Antibody Fv edits against the Bradyrhizobium protein Blr8002

Target, Blr8002 protein (possibly a single domain of it): MELWMRALIIDPFKKEIREFEIEKSLCAYQAAVGGFIEFAVFIDRRDVLYVADLAKWPERFLVGAQRSYSGCGLVIGTTRDGDAAPAKVSADALRGVVRFP

Starting Fv, with each chain numbered sequentially and its residues prefixed H: or L: (unprefixed residues are the target's): VH: QVQLVQSGAEVKKPGESLKISCKGSGYSFTEHWIGWVRQKPGKGLEWVGIIFAGYGKTRYSPSFQGLVTFSADKSSSTAYLQWSSLQASDTAIYYCARTPLPFGEDSFGVWGQGTTVTVSS VL: QSVLTQPPSASGTPGQRVTISCSGGSSIKGISTINWYQQLPATAPKLLIYNYDIRPSGVSDRFSGSKSGTSASLAISGLQSVDEADYFCAAYDTSLKRVLFGGGTKLTVL

Modelled complex:
């Protein structure tokens, strides 16, 4: 069992997307988004975006045409049974669907 | 093996209180939401709401807000659904279910067997 | 108020393909996923499909899902008598942060 996995962070404070390795733990996920983690949307079949619950930072990012989120977003993958898995989306592909207003 | 085992059937009268249980095993109880789903006789599924077992954070369906209370006991890995005053319209099967993702809220992958609650005078 | 609309019933004969639709109501704007549950008689629901088209482990590949806008379909190929059940779609609304179930479809295998 791997304790660490590939993830991506969407950082609206720096207006960039970074790849990194994150520990497979609730604590690490919540540290990455800066709060209590909540599900936002599937990026693709197996990659999921998570954000901080009740986030109120003025720094935001958009995914697609209509989905706006405050603060940092964490992108990790899932297995068919919904367990956390390494992210599959490339940073370049994610940049193609993310905008910083 | 991930399992949710619910408490047994209940027969109650209107106005009585009730607390039913859902015991989880085979997974990290404090890292998952537990959802409650009602099914009245011959009817479909209704989302009652969810509780995050680790912190006790809750989200209730508007139809149930103020009518039921969720709680969770980390030491026994048990979630609870509670009424302070049952009505005949509460007669139904109540399911608990766990989200597949540790912090997901969107689907229910593992279900308990259901608790039948009958409220009649 | 949101309504997920399913046909109340569907039928087919063994070996056929049956499709069950699920349409979002006009008041649902934040749908991020649609999931499908099977409920065999006198049993708890079972997750068949999540996020429109993903099958969990242990679910037969005879079950498939698809998406069209805010609508979804469940297809059952190679229909078998054991598929006779109620089928529910459900949506997660990220704006309201709640799950909404469809009314269910009773599938009869003739």
């Amino acid at each position: 069992m791997e304790l660490w996995m590939r993830a991506l962070i969407i950082d609206p404070f720096k207006k960039e997307i970074r790849e990194f390795e994150i520990e497979k733990s609730l604590c690490a996920y919540q540290a990455a988004v800066g709060g209590f983690i909540e599900f936002a949307v599937f990026i693709d079949r197996r990659d999921v975006l998570y954000v901080a619950d009740l986030a109120k930072w003025p720094e935001r990012f958009l995914v697609g045409a209509q989905r706006s989120y405050s603060g940092c977003g964490l992108v990790i993958g899932t297995t068919r049974d919904g367990d956390a898995a390494p992210a599959k989306v490339s940073a370049d592909a994610l940049r193609g669907v993310v905008r910083f207003p | 093996q991930v399992q949710l085992v619910q408490s047994g059937a209940e027969v109650k009268k209107p106005g009585e209180s009730l607390k039913i249980s859902c015991k989880g095993s085979g997974y990290s109880f404090t890292e998952h939401w537990i959802g409650w789903v009602r099914q009245k006789p011959g009817k479909g599924l209704e989302w009652v709401g969810i509780i995050f077992a680790g912190y006790g954070k809750t989200r209730y369906s508007p139809s149930f807000q103020g009518l039921v209370t969720f709680s969770a006991d980390k030491s026994s890995s048990t979630a609870y659904l509670q009424w302070s005053s049952l009505q005949a319209s509460d007669t139904a099967i109540y399911y608990c279910a766990r989200t597949p993702l540790p912090f997901g809220e969107d689907s229910f992958g593992v279900w308990g067997q259901g608790t039948t609650v009958t409220v009649s005078s | 108020q949101s309504v997920l609309t399913q046909p109340p019933s569907a039928s087919g004969t063994p070996g056929q393909r049956v499709t069950i639709s699920c349409s979002g109501g006009s008041s649902i704007k934040g749908i991020s996923t649609i999931n499908w549950y099977q409920q065999l008689p006198a049993t708890a629901p079972k997750l068949l499909i999540y996020n429109y088209d993903i099958r969990p482990s242990g679910v037969s590949d005879r079950f498939s899902g698809s998406k069209s806008g805010t609508s979804a379909s469940l297809a059952i190929s190679g229909l078998q008598s054991v598929d006779e059940a109620d089928y529910f779609c459900a949506a997660y609304d990220t704006s309201l942060k709640r799950v909404l179930f469809g009314g269910g479809t009773k599938l009869t295998v003739l």

All structures and binding outcomes here come from computation, not measurement.

Mutant 1. Two changes are made to the binder, L:S32L and L:N51A, and the predicted outcome is a steep decline. In the template, the best design so far, L:S32 in CDR-L1 grazes F39, A40, V41 and R67, while L:N51 in CDR-L2 rests on F42. Leucine may crowd the first site and alanine underfill the second, but the mutant cannot be placed reliably enough to tell.

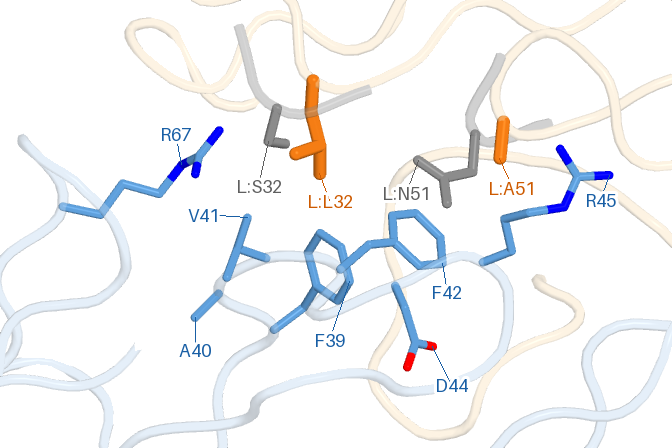
L:S32L and L:N51A near F39, F42 and R67, with old side chains gray, new ones orange and target residues blue. Each close-up shows one of several predicted models, with close polar atoms joined by dashes; only those that persist from model to model count as bonds in the text.

Mutant 2. Predicted binding after L:N51K and L:D53F is weaker. No convincing complex emerges, so I can only reason from the template: phenylalanine cannot keep the salt bridge from L:D53 to R45, and the lysine replacing L:N51 against F42 brings positive charge near that same arginine.

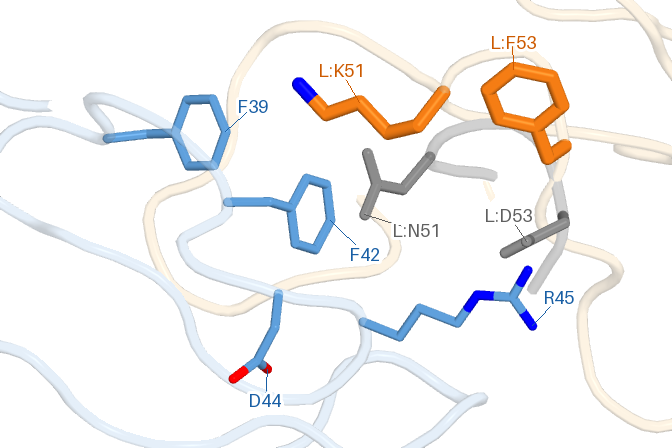
L:N51K and L:D53F beside F42, D44 and R45.

Mutant 3. The pair L:R55L and L:P56I, in CDR-L2, probably makes a worse binder. L:R55 hydrogen-bonds to R80 through its own backbone, despite their like charges, and L:P56 just brushes R80 and D81. Losing the proline could loosen this stretch, though the mutant's position on the target is too uncertain to say.

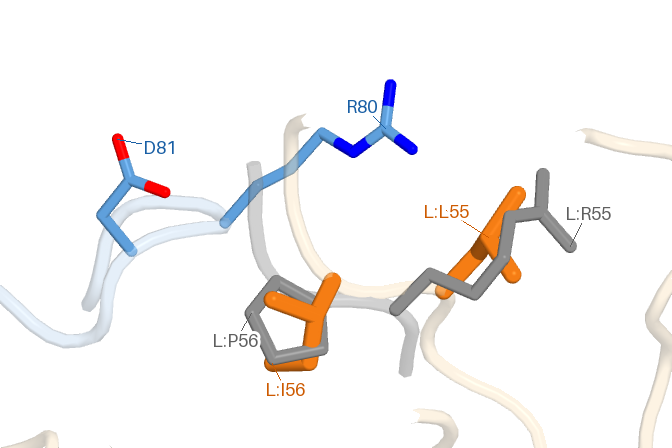
L:R55L and L:P56I beside R80 and D81.

Mutant 4. Given H:F103N and L:I54F, the mutant is expected to fall short of the template. H:F103 in CDR-H3 sits among L26, Y29, I37 and Y50, and L:I54 lies against R45. A small amide seems a poor substitute in that hydrophobic pocket, but without a trustworthy pose I cannot separate the two edits.

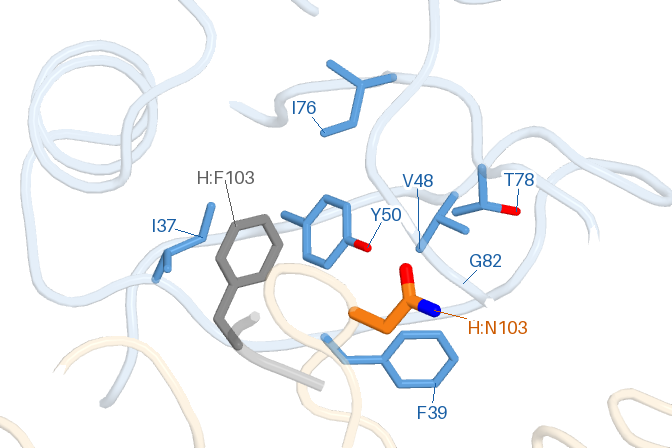
H:F103N near I37, F39 and Y50, with the mutant laid onto the template's pose.

Mutant 5. Computed affinity after H:P102K and L:Y92L is improved. H:P102 only skims G82, whereas H:K102 makes a backbone hydrogen bond to the target's Y50. Replacing proline frees a backbone NH, which may be what matters. In CDR-L3, leucine covers F39 as the tyrosine did. Both edits pass into the template.

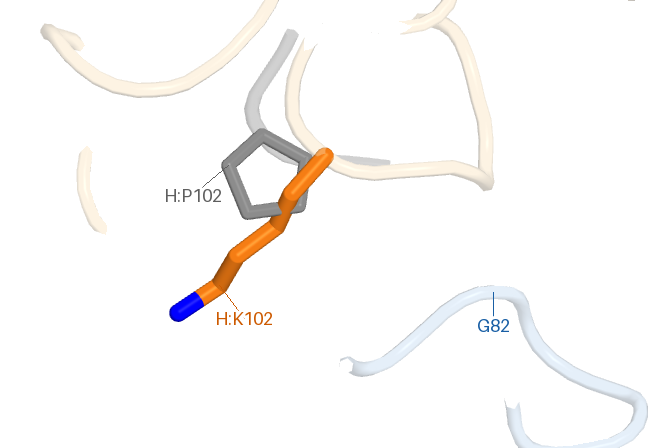
H:P102K beside G82.

Mutant 6. If you make H:Y55W and L:D53Q, predicted binding goes down. In CDR-H2, tryptophan still lies on L26 and F36, but it merely packs against Q30 where tyrosine made a hydrogen bond. The neutral L:Q53 gives up the R45 salt bridge and finds no lasting partner. Either polar loss could be responsible.

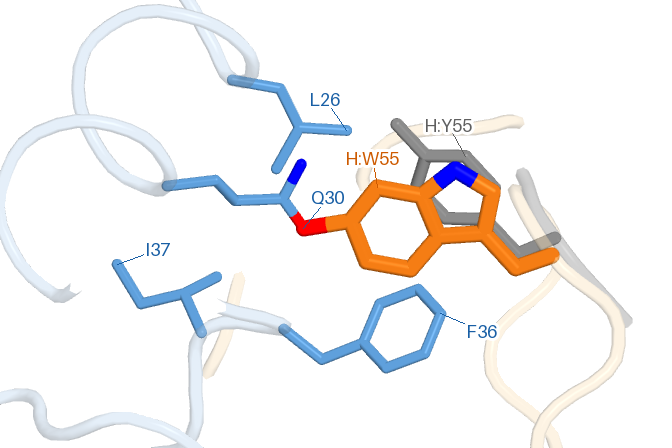
H:Y55W among L26, Q30 and F36.

Mutant 7. The edits are H:Y55D and L:S57G, and the modelled outcome is a decline. The short, charged aspartate loses L26 and Q30 and hardly reaches F36, a surface that offers it no countercharge. Glycine in CDR-L2 keeps the backbone hydrogen bond to D81 but lacks the hydroxyl that made a second.

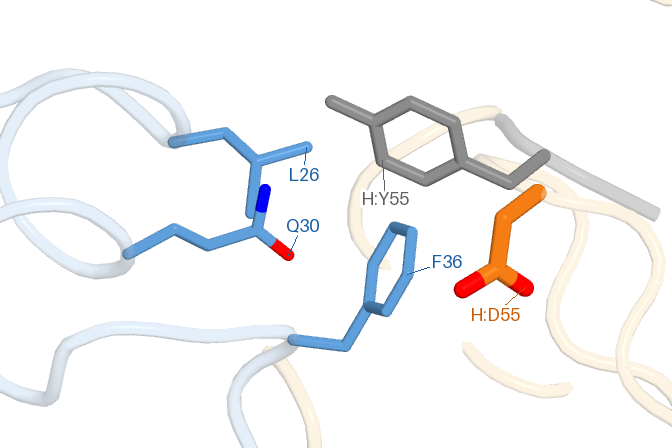
H:Y55D near L26, Q30 and F36.

Mutant 8. Binding after H:R59G is predicted to be weaker. This CDR-H2 arginine forms salt bridges with the target's E38 and D53, and glycine makes no stable contact. H:K57 picks up E38 but leaves F36, which apparently does not compensate. As a lone edit, this argues well for positive charge facing the acidic pair.

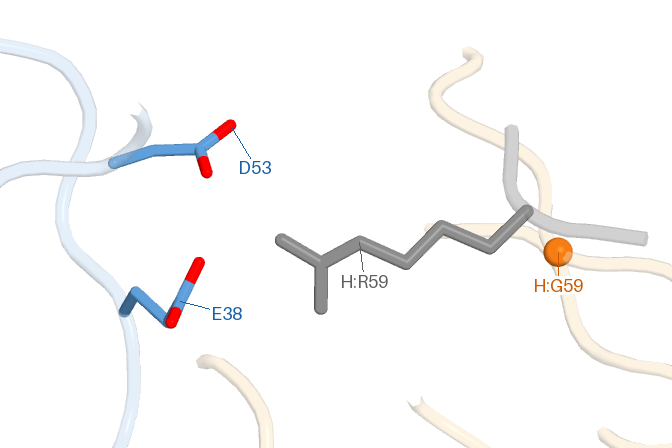
H:R59G opposite E38 and D53.

Mutant 9. With H:Y55Q and H:F103Y we probably have a better binder. H:Q55 stays on L26 and F36, though without the Q30 hydrogen bond, and H:Y103 keeps the ring against L26, Y29 and I37. Elsewhere, H:D106 gains F42 and L:S32 gains V41, while L:Y50 loses its bond to the T79 backbone. The edited residues' own contacts do not explain the gain. Both edits join the template.

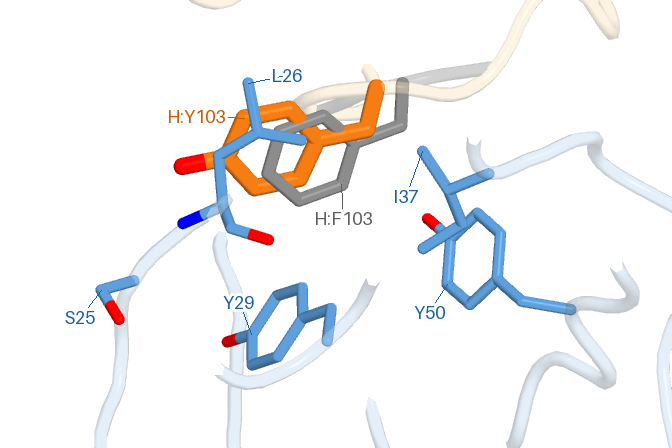
H:F103Y among L26, Y29, I37 and Y50.

Mutant 10. Carrying H:Q55L and L:L92M, the mutant is expected to fall far short of the template. H:L55 holds F36 but loses L26, and the more flexible L:M92 comes away from F39. H:L101 also slips off F39 and V48, and H:D106 off F42. Despite new contacts from L:T33 and L:Y50, I suspect the hydrophobic centre has loosened.

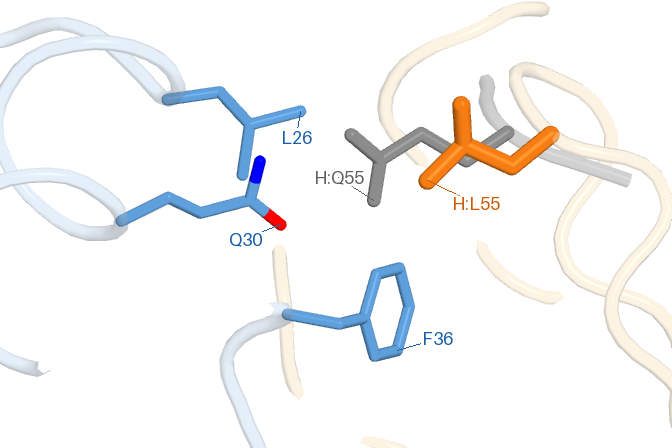
H:Q55L near L26, Q30 and F36.

Mutant 11. Modelled affinity after H:Q55F and H:Y103V is sharply reduced. H:F55 retains only F36. Valine leaves L26, Y29 and I37 and makes just glancing contact with F39 and Y50, while H:L101 and H:D106 also lose packing. Valine is likely too short for this pocket, although the other edit may share the blame.

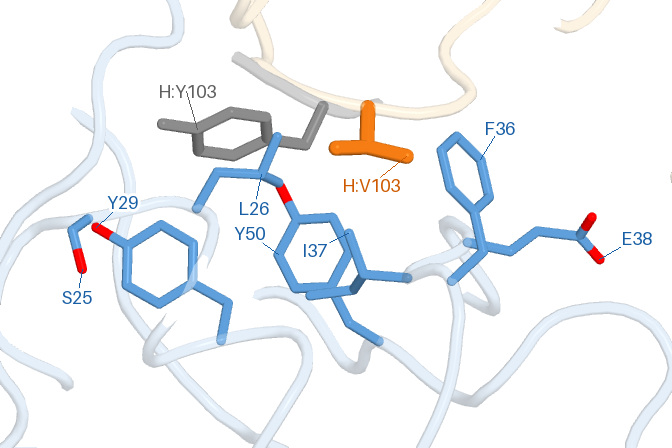
H:Y103V near L26, Y29, I37 and Y50.

Mutant 12. Make H:L101V and L:K97R, and computed binding drops. Leucine in CDR-H3 spans F39, V48, T78 and G82; the shorter valine trades them all for F42. In CDR-L3, arginine packs on E38 and bonds to the F39 backbone, but loses the lysine's salt bridges to E38 and D53. Keeping the chemical class evidently need not keep the geometry.

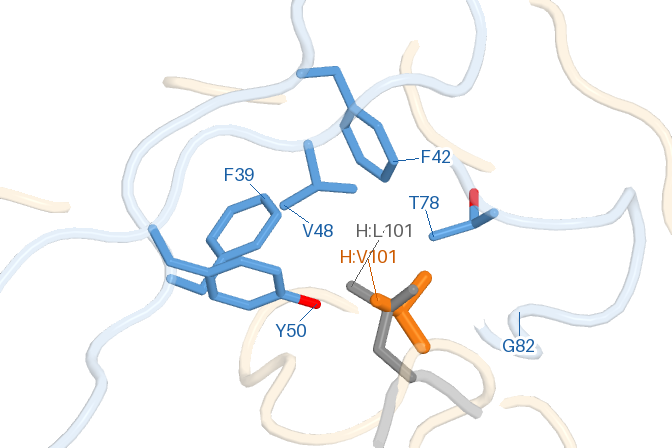
H:L101V among F39, F42, V48 and T78.

Mutant 13. Next come L:N51D and L:R55Q, for a large predicted decline. The template has L:N51 on F42 and the L:R55 backbone bonded to R80, but the mutant settles into no dependable pose. A carboxylate against F42, near D44, could be costly, though that remains conjecture.

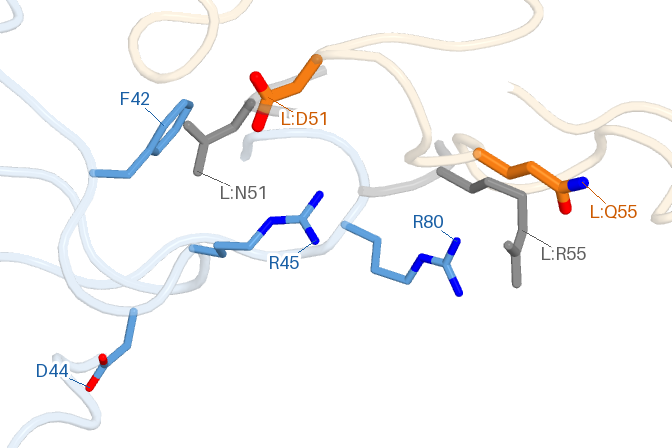
L:N51D and L:R55Q near F42, D44, R45 and R80.

Mutant 14. Predicted binding after L:R55I is about the same. Isoleucine keeps the backbone bond to R80 and removes the charge repulsion. H:K102 gains bonds to G82 and D83, while H:L101, L:Y50 and L:S57 each lose a contact along the R80–G82 stretch. The arginine seems dispensable, which casts suspicion on its partner edits in mutants 3 and 13. The template is unchanged.

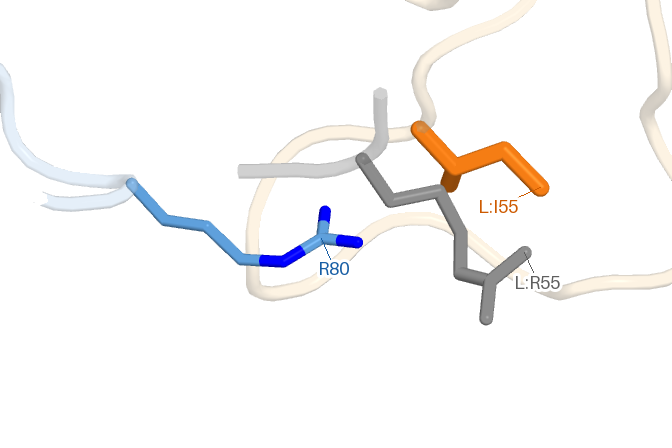
L:R55I beside R80.

Mutant 15. The single edit H:P100W probably gives a better binder. Proline in CDR-H3 scarcely meets D81 and G82, whereas tryptophan lies against R80 and D81 and hydrogen-bonds to the R80 backbone. A broad ring with an NH donor seems well matched to this loop. H:K102, H:Y103 and H:E105 gain contacts too, though H:L101 and H:D106 lose some. The edit enters the template.

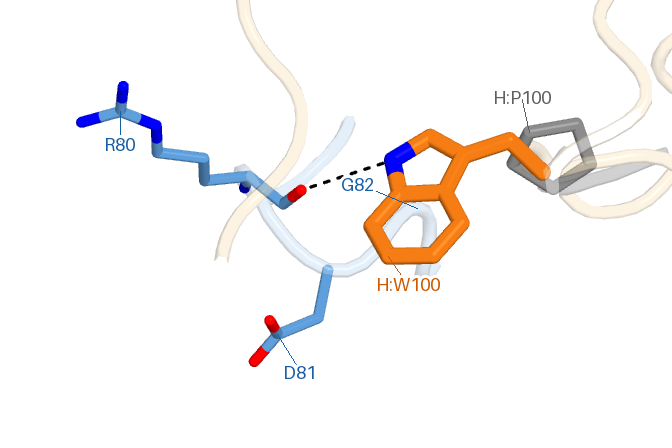
H:P100W beside R80, D81 and G82.

Mutant 16. Given H:Q55Y and H:E105D, the mutant should bind less well than the template, by prediction. Glutamine here bonds to Q30 and touches F36, and tyrosine does likewise. In CDR-H3, however, H:E105 packs on F39 and bonds to its backbone, and the shorter aspartate hardly reaches it. That looks the likelier cause, with H:R59 also losing D53 and L:T33 losing F39.

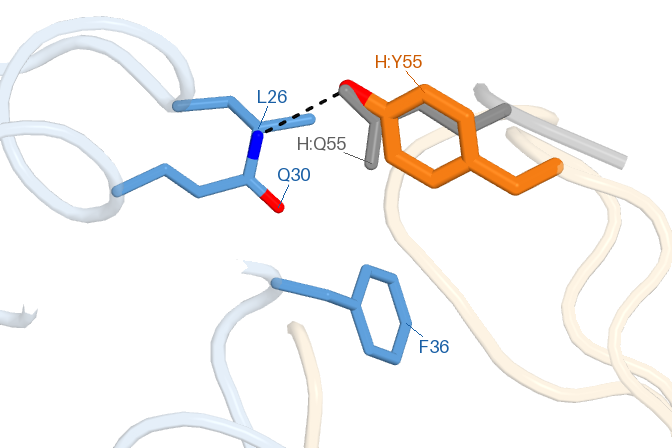
H:Q55Y near L26, Q30 and F36.

Mutant 17. Expected affinity after H:Y103R and L:Y50S is greatly reduced. Arginine lies along S25, L26 and Y29 but abandons I37 and the target's Y50. Serine at the framework position L:50 leaves F42 altogether, and H:E105 loses its hold on F39. Two aromatic contacts go at once, and either could account for the fall.

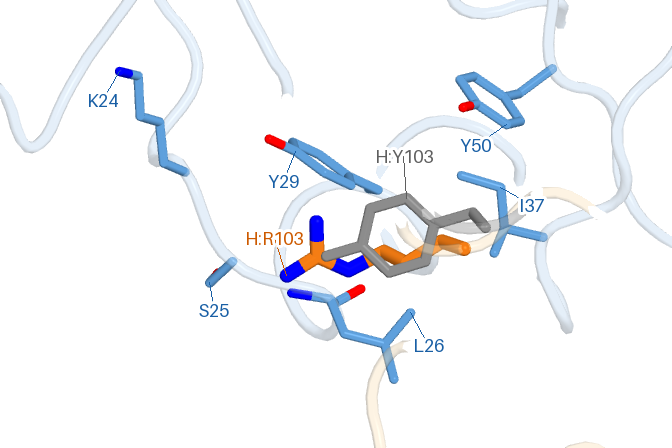
H:Y103R near S25, L26, Y29 and I37.

Mutant 18. If you make L:T33S, predicted binding essentially stays put. Threonine in CDR-L1 touches both F39 and F42; serine, lacking the methyl, keeps only F42. L:N51 gains a hydrogen bond to the R45 backbone, perhaps offsetting the loss. The template keeps its threonine.

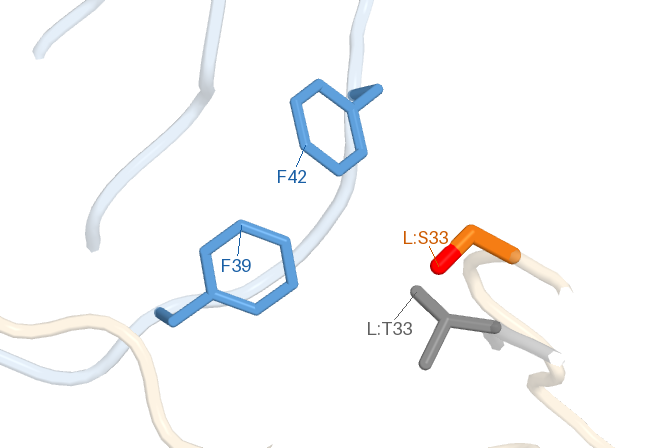
L:T33S beside F39 and F42.

The best design overall is mutant 15, carrying H:Y55Q, H:P100W, H:P102K, H:F103Y and L:Y92L. It is predicted to bind far better than the starting Fv, with moderate confidence in the modelled interface.

Final sequence: VH: QVQLVQSGAEVKKPGESLKISCKGSGYSFTEHWIGWVRQKPGKGLEWVGIIFAGQGKTRYSPSFQGLVTFSADKSSSTAYLQWSSLQASDTAIYYCARTWLKYGEDSFGVWGQGTTVTVSS VL: QSVLTQPPSASGTPGQRVTISCSGGSSIKGISTINWYQQLPATAPKLLIYNYDIRPSGVSDRFSGSKSGTSASLAISGLQSVDEADYFCAALDTSLKRVLFGGGTKLTVL

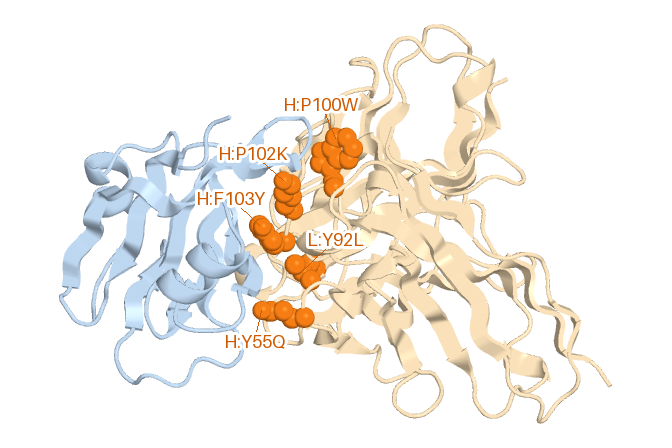
The whole final complex, with the target pale blue, the binder pale orange and side chains that differ from the start as orange spheres.

For this target, the predictions favor a CDR-H3 that covers several surfaces at once: tryptophan at H:100 against R80 and D81, leucine at H:101 by F42 and T78, lysine rather than proline at H:102, an aromatic ring at H:103 in the pocket of L26, Y29, I37 and Y50, and glutamate at H:105 to reach F39. Around it, H:W33, H:F52 and H:Q55 cover F36, with the glutamine also bonding to Q30, while L:L92 covers F39 and L:Y50 and L:N51 cover F42. Charges should be complementary, with H:K57, H:R59 and L:K97 facing E38 and D53, and L:D53 facing R45.

The predictions argue against removing those salt bridges, putting small or charged side chains at H:103, shortening H:101 or H:105, or replacing L:N51. L:33 tolerates serine and L:55 isoleucine. The preferences at H:100 and H:59 rest on single edits and are the firmest; the rest are inferred from paired edits or from contacts alone.